Engineer: The site on Synechocystis glutaminase mixes leucines with amide side chains along a helix, with prolines and acidic residues nearby. A nanobody must cover the greasy parts while leaving the polar groups with partners.

The target is: MGIGVNSDPKVVHHQSIPKPNAMAIANYRAITTKQWQTWVEAARLQALNGKLPQYIPQLSLVDPGNFALDIGDQNGIIYEAGDTDLTFSLMSVVKPFLWLYILHHRGWQWAEQKVGDRPSHLPFNSVEQLEQDGGYPRNTMVNSGAICLAGHIPGATIEQRCENFLTWLNHTAQCQLWLDQELLASVHSLPNPRNLAIAHLLAAKGYVEDATLALETYNQLCCLSGCLKDLFKLGLMLQCPQPPLQPDTTARVKATMAKAGLYEMSEAFFRRTGFICKSGVSGLILACLPAPSPTIFACYSPPLNEEGNPVAPLALLEFLAEFTSRN

The starting binder is: EVQLVESGGGLVQPGGSLRLSCAASGFTFSDKNMAWYRQAPGKGRELVAQIYSGGSTSYAKSVKGRFTISRDNAKNTLYLQMNSLRPEDTAVYYCATSTRTGGTNTAYWGQGTLVTVSS

Modelled complex:
């Protein structure tokens, strides 16, 4: 309803990760193979009646039974299930890493002039929220923030901008991501008037210089693709940053994920579980789990719930949350 | 209240056939994708086959070509035709589905029917 307008975009202060309500020391290595198998099959059954996204044709054609799971830490994989050779697009899972890229190269003082670090009151693709805020995006996990930041990746062309980001990410996380040209063509095959309106509003308000370059760079970043091993390494980079990445930088990215990484359920889920997550409509959840050893959960399962979060990865995280609350 | 009741299990010799049935109630059966799972002693449950509301099917690699999942929406019944049975098919077989309850997807299982394949 009465949504506050940020009249001074230079005043955005969200430095700390919100505290979870029920944090417990977890020994994920103590979970038996039989228990993991039981949870995985229960989670996949919960996903049986989930839906594939219809608004991106290439994503609507994947096998809904596809599944891959890695959970582990810096010492290696604790448990692995499914077909780990499956490939998938990052879609919105790229957004934390775009935020990381901007914070790493430009610093927080520059970045806060372009994008906030607060939850949105309206949907992730809302033009109305952006209008109410005078063109200043709420955070980097919504489309307006991500499109804004994509418009600030250096490069003379869209392709150079995407290549600059991709090369940096692959080198820094030791991944082998690539731009999926068939998926990009599929994204281009349908109009996205909300994202177009967002890009034009950002340009009109001076948050990006070129609406077309910002939007098309964003589209290419969403089509970056990899396999489960790449997703796990992205999580490891957030949990165990190595020089030149600073721990304060990854901590800020994780704080935004805790507030906004799972659409409407983000803050409540983090408060209840302590899990810091980002979902993507291709069927991904990447999560940072609290533990004595920083733990990564990386899961691919295409069927989504009505909010757009993958059903089986969420069900697995719920099982893990229940396990940690008992221990 | 979702209820799934399996029947048709029993003892069969290797190479034999069985047909399992699952009577479903408490939801609109024709709208739901359905699955058969199985659990051998000391092991986790594993997917055997699934059938979507539109009729498409998928099978575990170990049973493809030998098992056929089907449904009769008029009778609210799910079937599994098992041919060329092997001793490793010995398990309790479960009818399964999920529905959205209170904003979350919830898994439902039947009580299972035992299939024993031995000479």
């Amino acid at each position: 309803m009465g949504i506050g307008v940020n009249s001074d975009p230079k005043v955005v202060h969200h430095q700390s990760i919100p505290k979870p309500n029920a944090m417990a020391i977890a020994n994920y290595r103590a979970i038996t193979t039989k228990q993991w198998q039981t949870w995985v099959e229960a989670a996949r059954l919960q996903a049986l009646n989930g839906k594939l996204p219809q608004y991106i044709p290439q994503l609507s054609l994947v096998d809904p039974g596809n599944f891959a799971l890695d959970i582990g830490d810096q010492n290696g994989i604790i448990y692995e299930a499914g077909d780990t050779d499956l490939t998938f697009s990052l879609m919105s899972v790229v957004k934390p890493f775009l935020w990381l890229y901007i914070l790493h190269h430009r610093g927080w003082q520059w970045a806060e002039q372009k994008v906030g670090d607060r939850p949105s009151h309206l949907p992730f693709n809302s033009v109305e929220q952006l209008e109410q805020d005078g063109g200043y995006p709420r955070n980097t996990m919504v489309n307006s923030g991500a499109i804004c930041l994509a418009g600030h990746i250096p490069g003379a062309t869209i392709e150079q901008r995407c290549e600059n980001f991709l090369t940096w990410l692959n080198h820094t996380a030791q991944c082998q991501l690539w731009l999926d040209q068939e998926l990009l063509a599929s994204v281009h095959s349908l109009p996205n008037p909300r994202n177009l309106a967002i890009a034009h509003l950002l340009a009109a308000k001076g948050y990006v210089e070129d609406a077309t370059l910002a939007l098309e760079t964003y589209n290419q970043l969403c089509c970056l693709s990899g396999c489960l091993k790449d997703l796990f390494k992205l999580g490891l980079m957030l949990q165990c940053p190595q020089p030149p990445l600073q721990p304060d930088t990854t901590a800020r990215v994780k704080a935004t994920m805790a507030k906004a990484g799972l659409y409407e359920m983000s803050e409540a889920f983090f408060r209840r579980t302590g899990f810091i997550c980002k979902s993507g409509v291709s069927g991904l959840i990447l999560a940072c789990l609290p533990a004595p050893s920083p733990t990564i959960f990386a899961c691919y399962s295409p069927p989504l719930n009505e909010e757009g979060n993958p059903v089986a990865p969420l069900a697995l995280l719920e099982f893990l949350a229940e396990f940690t609350s008992r221990n | 209240e979702v209820q799934l009741v399996e029947s048709g299990g029993g003892l069969v010799q290797p190479g034999g056939s069985l047909r399992l049935s699952c009577a479903a109630s408490g939801f609109t059966f024709s709208d739901k994708n359905m699955a058969w799972y199985r659990q051998a002693p000391g092991k986790g449950r594993e997917l055997v086959a699934q059938i979507y509301s539109g009729g498409s099917t998928s099978y575990a690699k170990s049973v493809k070509g030998r098992f056929t999942i089907s449904r009769d929406n008029a009778k609210n019944t799910l079937y599994l035709q098992m041919n060329s049975l092997r001793p490793e098919d010995t398990a309790v077989y479960y009818c399964a589905t999920s529905t959205r309850t209170g904003g979350t997807n919830t898994a439902y299982w039947g009580q299972g029917t035992l299939v024993t394949v031995s000479s």

Analyst: Every structure and outcome here is computed, with no experimental check. Numbering runs sequentially along each chain, without an antibody scheme.

Engineer: Each trial mutates the best design so far and is compared with it. In the binder's CDR3, Ala107 rests against target Leu45. Does Ala107 to Leu sacrifice binding strength?

Analyst: Yes, predicted strength falls, so alanine stays. The binder has no reliable placement, so new contacts cannot be read. Leucine may be too bulky beside the helix.

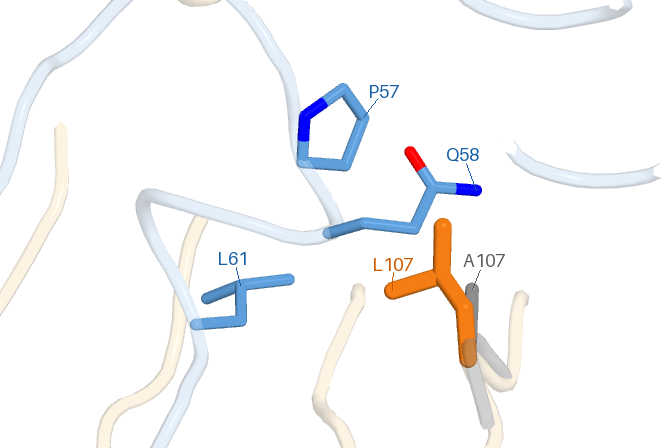
Ala107 to Leu, old side chain gray and new orange, with the old binder overlaid on the new pose near target Pro57, Gln58 and Leu61 in blue. Each close-up shows one of several predicted models, with close polar atoms joined by dashes; the text counts only contacts that most of the models share.

Engineer: CDR3's Ser98 touches target Gln46 and hydrogen-bonds to the backbone of Leu45 and Gln46, while its own backbone bonds to Asn49. Is it true that Ser98 to Thr binds more poorly?

Analyst: Yes, it is predicted to, and serine stays. The pose is again uncertain. Threonine keeps the hydroxyl, but its extra methyl may crowd the helix backbone.

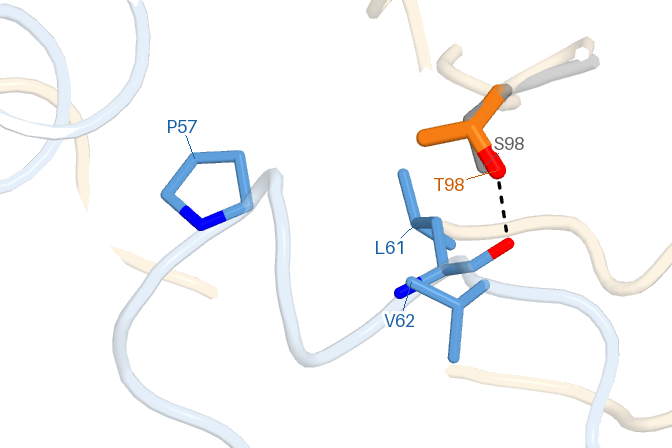
Ser98 to Thr, with the old binder overlaid on the new pose near target Pro57, Leu61 and Val62.

Engineer: Arg100 in CDR3 lies against target Glu306 and forms a salt bridge with it. True or false: Arg100 to Tyr strengthens binding.

Analyst: True, predicted binding improves greatly, and the mutation carries forward. Tyr100 lies against target Asn49 instead. Binder Lys32 gains a hydrogen bond to Asn49, and binder Ser58 bonds to target Asp63 and the Gly65 backbone, though binder Asn33 and Ser98 lose some contacts. A ring against an amide, with these adjustments, may be worth more than a salt bridge competing with water.

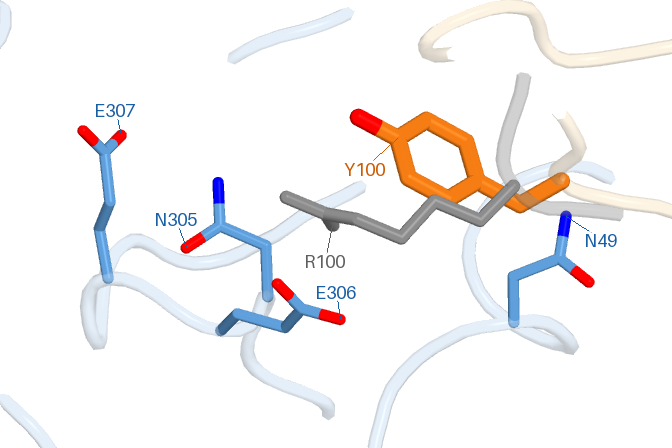
Arg100 to Tyr, with target Asn49, Asn305, Glu306 and Glu307.

Engineer: Gly103 in CDR3 has no lasting contact with the target. Identify the impact of Gly103 to Asp.

Analyst: Predicted binding strength decreases. Aspartate finds no steady partner either. Contacts shift elsewhere, and binder Ser58 loses its bonds to target Asp63 and Gly65, suggesting an indirect effect.

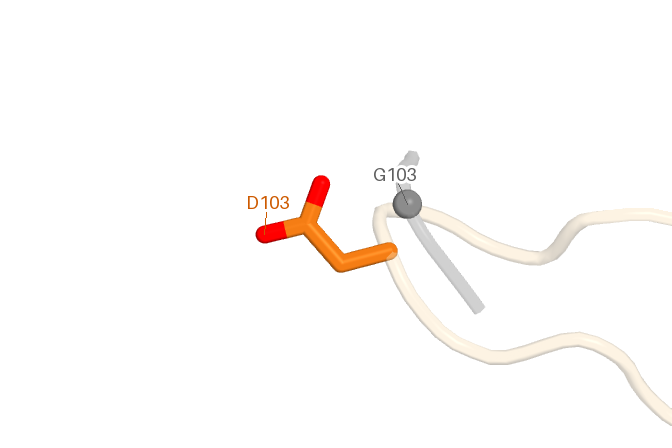
Gly103 to Asp, with no target residue close enough to draw.

Engineer: At that same position, does Gly103 to Glu make a better binder than the best design so far?

Analyst: No, it is a poorer binder in the prediction. The longer acid still makes no stable contact, and the same Ser58 bonds disappear.

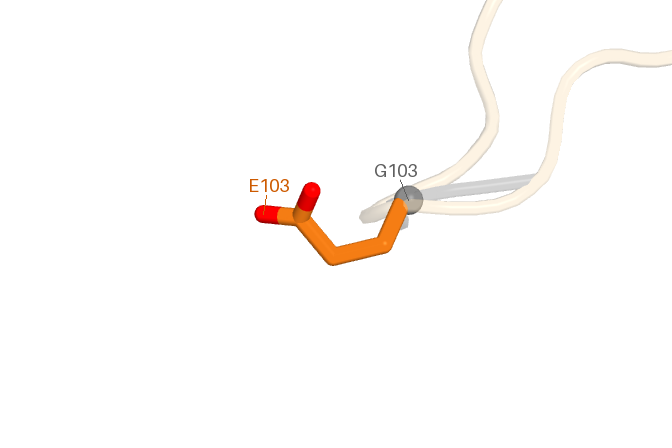
Gly103 to Glu, with no target residue nearby to show.

Engineer: Does Gly103 to Ser, a small neutral replacement, sacrifice binding strength?

Analyst: Yes, modelled strength drops, so glycine stays. Serine also lacks a steady partner, and binder Ser58 loses its bond to target Gly65. Charge alone cannot explain all three results. The loop probably needs a backbone shape that glycine adopts most easily.

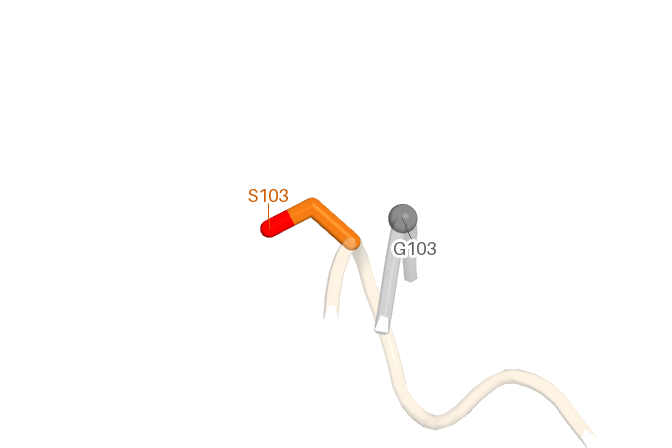
Gly103 to Ser, with no target residue within drawing range.

Engineer: CDR3's Asn105 touches target Gln46 and hydrogen-bonds to it and to Asn49. In your opinion, does Asn105 to His bind more poorly?

Analyst: No, it is predicted to bind more strongly, and it is kept. His105 gives up the bond to Gln46, retains the one to Asn49, and presses against both residues. Its flat, polar ring likely covers these amides better.

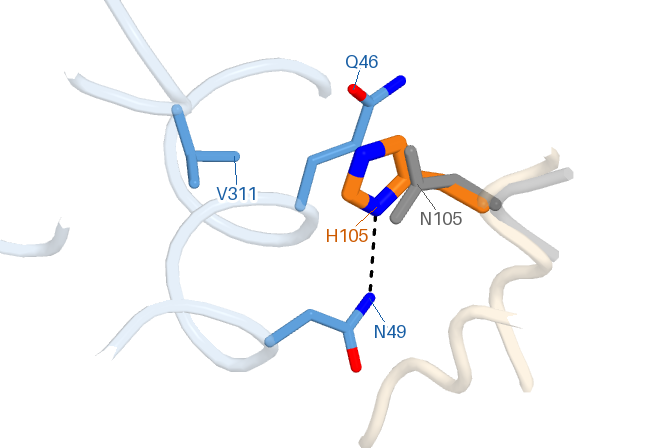
Asn105 to His, with target Gln46, Asn49 and Val311.

Engineer: In CDR1, Asn33 contacts target Leu48 and bonds to its backbone, while Ala35 just grazes that leucine. True or false: Asn33 to Ser with Ala35 to Tyr strengthens binding.

Analyst: False; predicted binding gets much weaker, and the pair is dropped. No dependable pose emerges. Tyrosine may not fit in alanine's space, but neither mutation is tested alone.

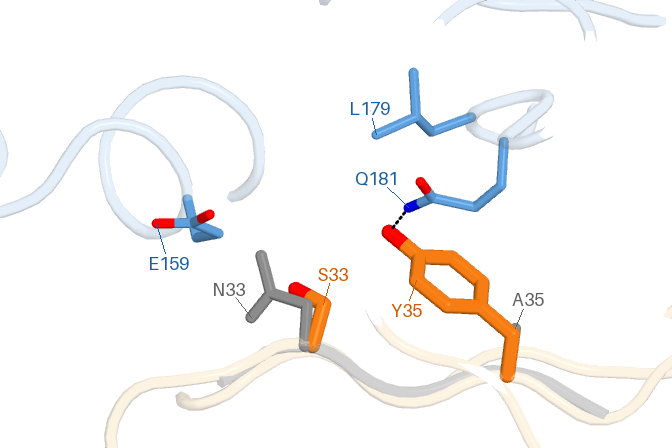
Asn33 to Ser and Ala35 to Tyr, with the old binder overlaid on the new pose near target Glu159, Leu179 and Gln181.

Engineer: CDR3's Thr97 brushes target Leu45 and Leu48, and binder Asn33 still holds Leu48. What is the impact of Asn33 to Ala with Thr97 to Phe?

Analyst: Computed strength is about the same, and neither is adopted. Ala33 touches Leu48 without the hydrogen bond, and Phe97 only skims both leucines. A salt bridge to target Asp63 appears while one to Asp83 goes, so gains and losses may cancel.

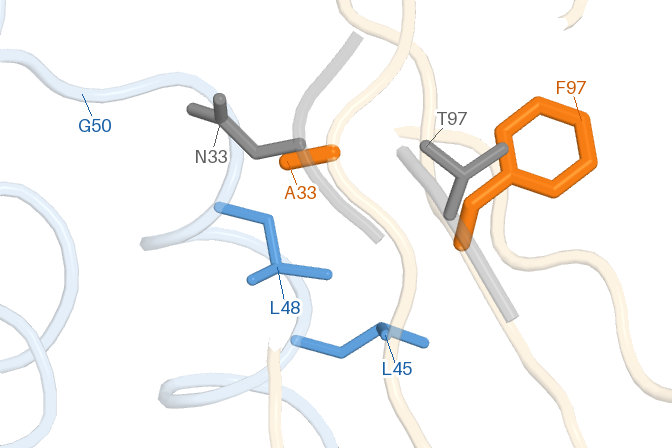
Asn33 to Ala and Thr97 to Phe, with target Leu45, Leu48 and Gly50.

Engineer: CDR2's Tyr52 sits against target Pro64, and the backbone of CDR3's Thr99 bonds to target Asn49. Is the version with Tyr52 to Phe and Thr99 to Leu a better binder?

Analyst: No, it is predicted to be poorer and is set aside. Phe52 contacts target Pro64 and Pro303, but Leu99 hardly reaches Asn49, and binder Lys32 loses its bond there too. Reduced hydrogen bonding to Asn49 may be the cost, though the mutations' effects cannot be separated.

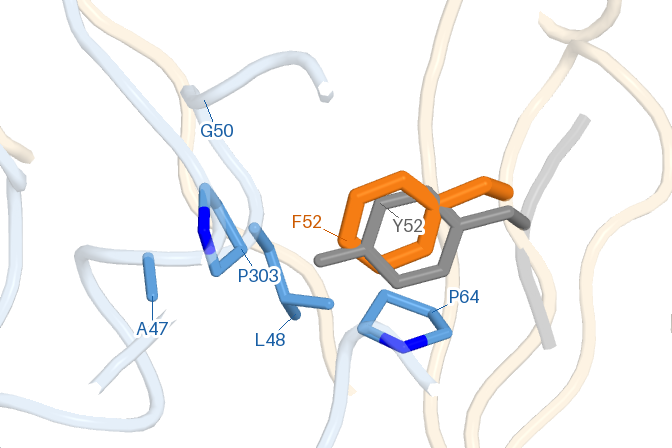
Tyr52 to Phe, with target Ala47, Leu48, Pro64 and Pro303.

Engineer: In CDR1, Lys32 bonds to target Asn49, and Asn33 to the backbone of target Leu48. Does Lys32 to Tyr with Asn33 to Gly sacrifice binding strength?

Analyst: No, predicted strength improves, and both carry forward. Tyr32 only grazes Asn49, while the Gly33 backbone bonds to it. Binder Tyr52 gains contact with target Ala47 and Pro303 and bonds to the Pro64 backbone, although binder Tyr37 loses some hold on the helix. Removing a side chain may let the loops settle closer, but the credit belongs to the pair.

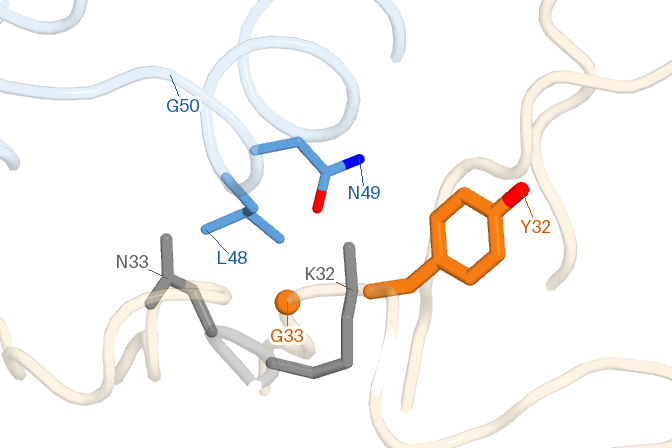
Lys32 to Tyr and Asn33 to Gly, with target Leu48, Asn49 and Gly50.

Engineer: Gln50 in CDR2 leans on target Leu48. Is it true that Gln50 to Trp binds more poorly?

Analyst: Yes, according to the prediction, so glutamine stays. Trp50 reaches both Leu48 and target Gly65, but binder Tyr37 leaves target Glu41, and binder Lys61 loses its salt bridge to target Asp83. The large ring may displace the framework.

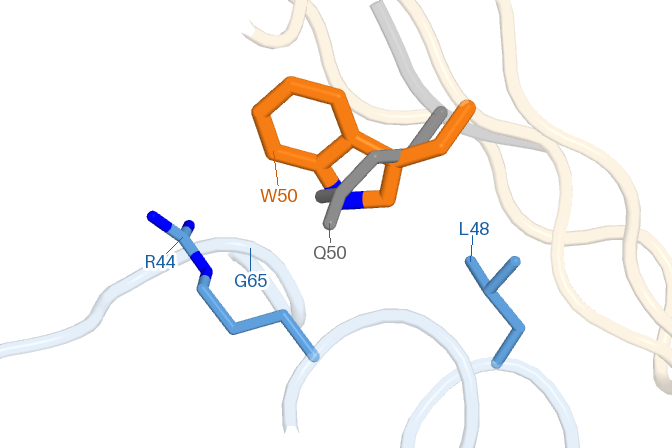
Gln50 to Trp, with target Arg44, Leu48 and Gly65.

Engineer: Binder Tyr32 lightly touches target Asn49, and CDR3's Ala96 rests on target Leu45. True or false: Tyr32 to Thr with Ala96 to Leu strengthens binding.

Analyst: False; modelled binding weakens, and neither is kept. Both new residues meet the same partners, but the salt bridges from binder Arg45 to target Glu41 and from binder Lys61 to target Asp83 vanish. Extra bulk against Leu45 could tilt the binder, though Thr32 may also contribute.

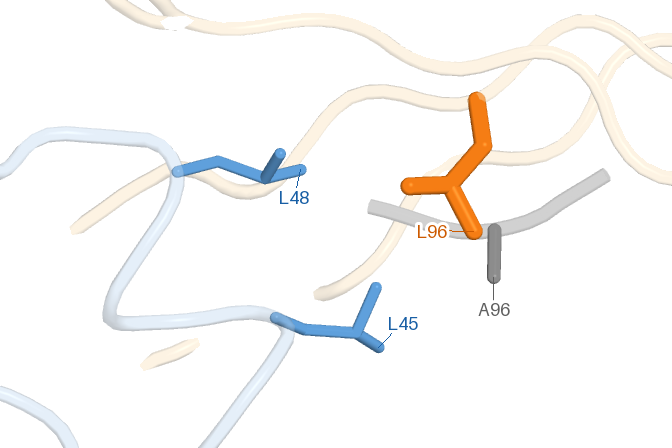
Ala96 to Leu, with target Leu45 and Leu48.

Engineer: Binder Tyr52 now contacts target Ala47, Leu48, Pro64 and Pro303, and bonds to the Pro64 backbone. Identify the impact of Tyr52 to Asp.

Analyst: Predicted strength decreases slightly, so tyrosine stays. Asp52 merely brushes Leu48, and a short acid probably suits this nonpolar patch less well. The contacts do not explain why the cost is so small.

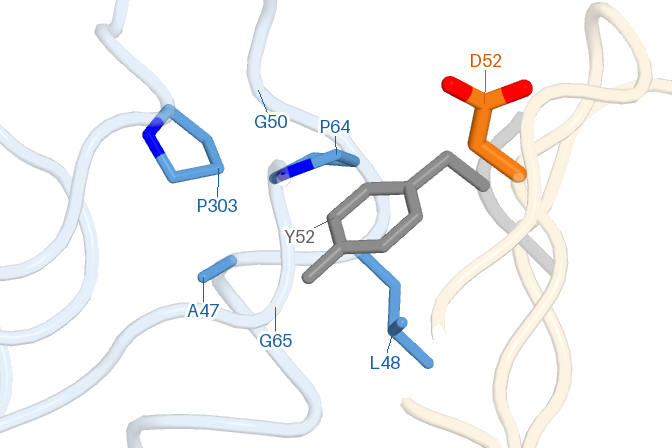
Tyr52 to Asp, with target Ala47, Leu48, Pro64 and Pro303.

Engineer: Which design is best overall?

Analyst: The one combining Lys32 to Tyr, Asn33 to Gly, Arg100 to Tyr and Asn105 to His. It is predicted to bind far better than the start, with a confidently modelled interface.

Its sequence is: EVQLVESGGGLVQPGGSLRLSCAASGFTFSDYGMAWYRQAPGKGRELVAQIYSGGSTSYAKSVKGRFTISRDNAKNTLYLQMNSLRPEDTAVYYCATSTYTGGTHTAYWGQGTLVTVSS

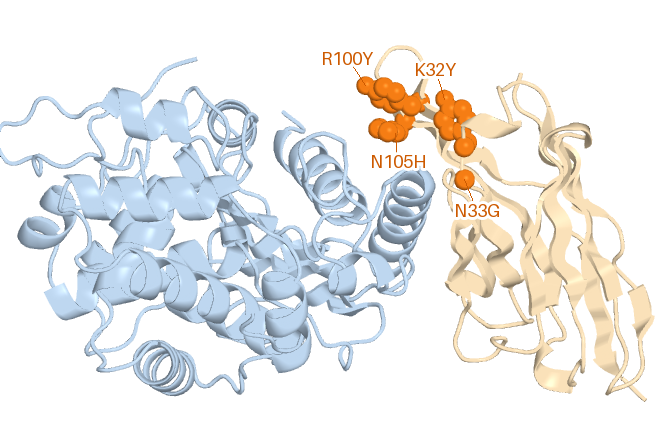
The final complex, with the target pale blue, the binder pale orange and side chains that differ from the start as orange spheres.

Engineer: What does this target want from a binder?

Analyst: The predictions favor a close fit along the helix. Binder Ala96, Ser98 and Trp109 cover target Leu45, the polar ring of His105 meets target Gln46, and Gln50 meets target Leu48. The backbones of binder Gly33 and Ser53 bond to target Asn49 and Leu48 respectively, while aromatic Tyr52 spans the helix and both prolines. Around them, binder Arg45 and Lys61 supply positive charges for target Glu41 and Asp83, and Ser58 offers a hydroxyl to target Asp63.

They also favor tyrosine over arginine at binder position 100, although it is not among the final design's main contacts, along with glycine at 103 and Tyr32 paired with Gly33. They disfavor the bulkier replacements tried at 50, 98 and 107, and possibly bulk at 35 and 96, where the evidence comes only from paired mutations.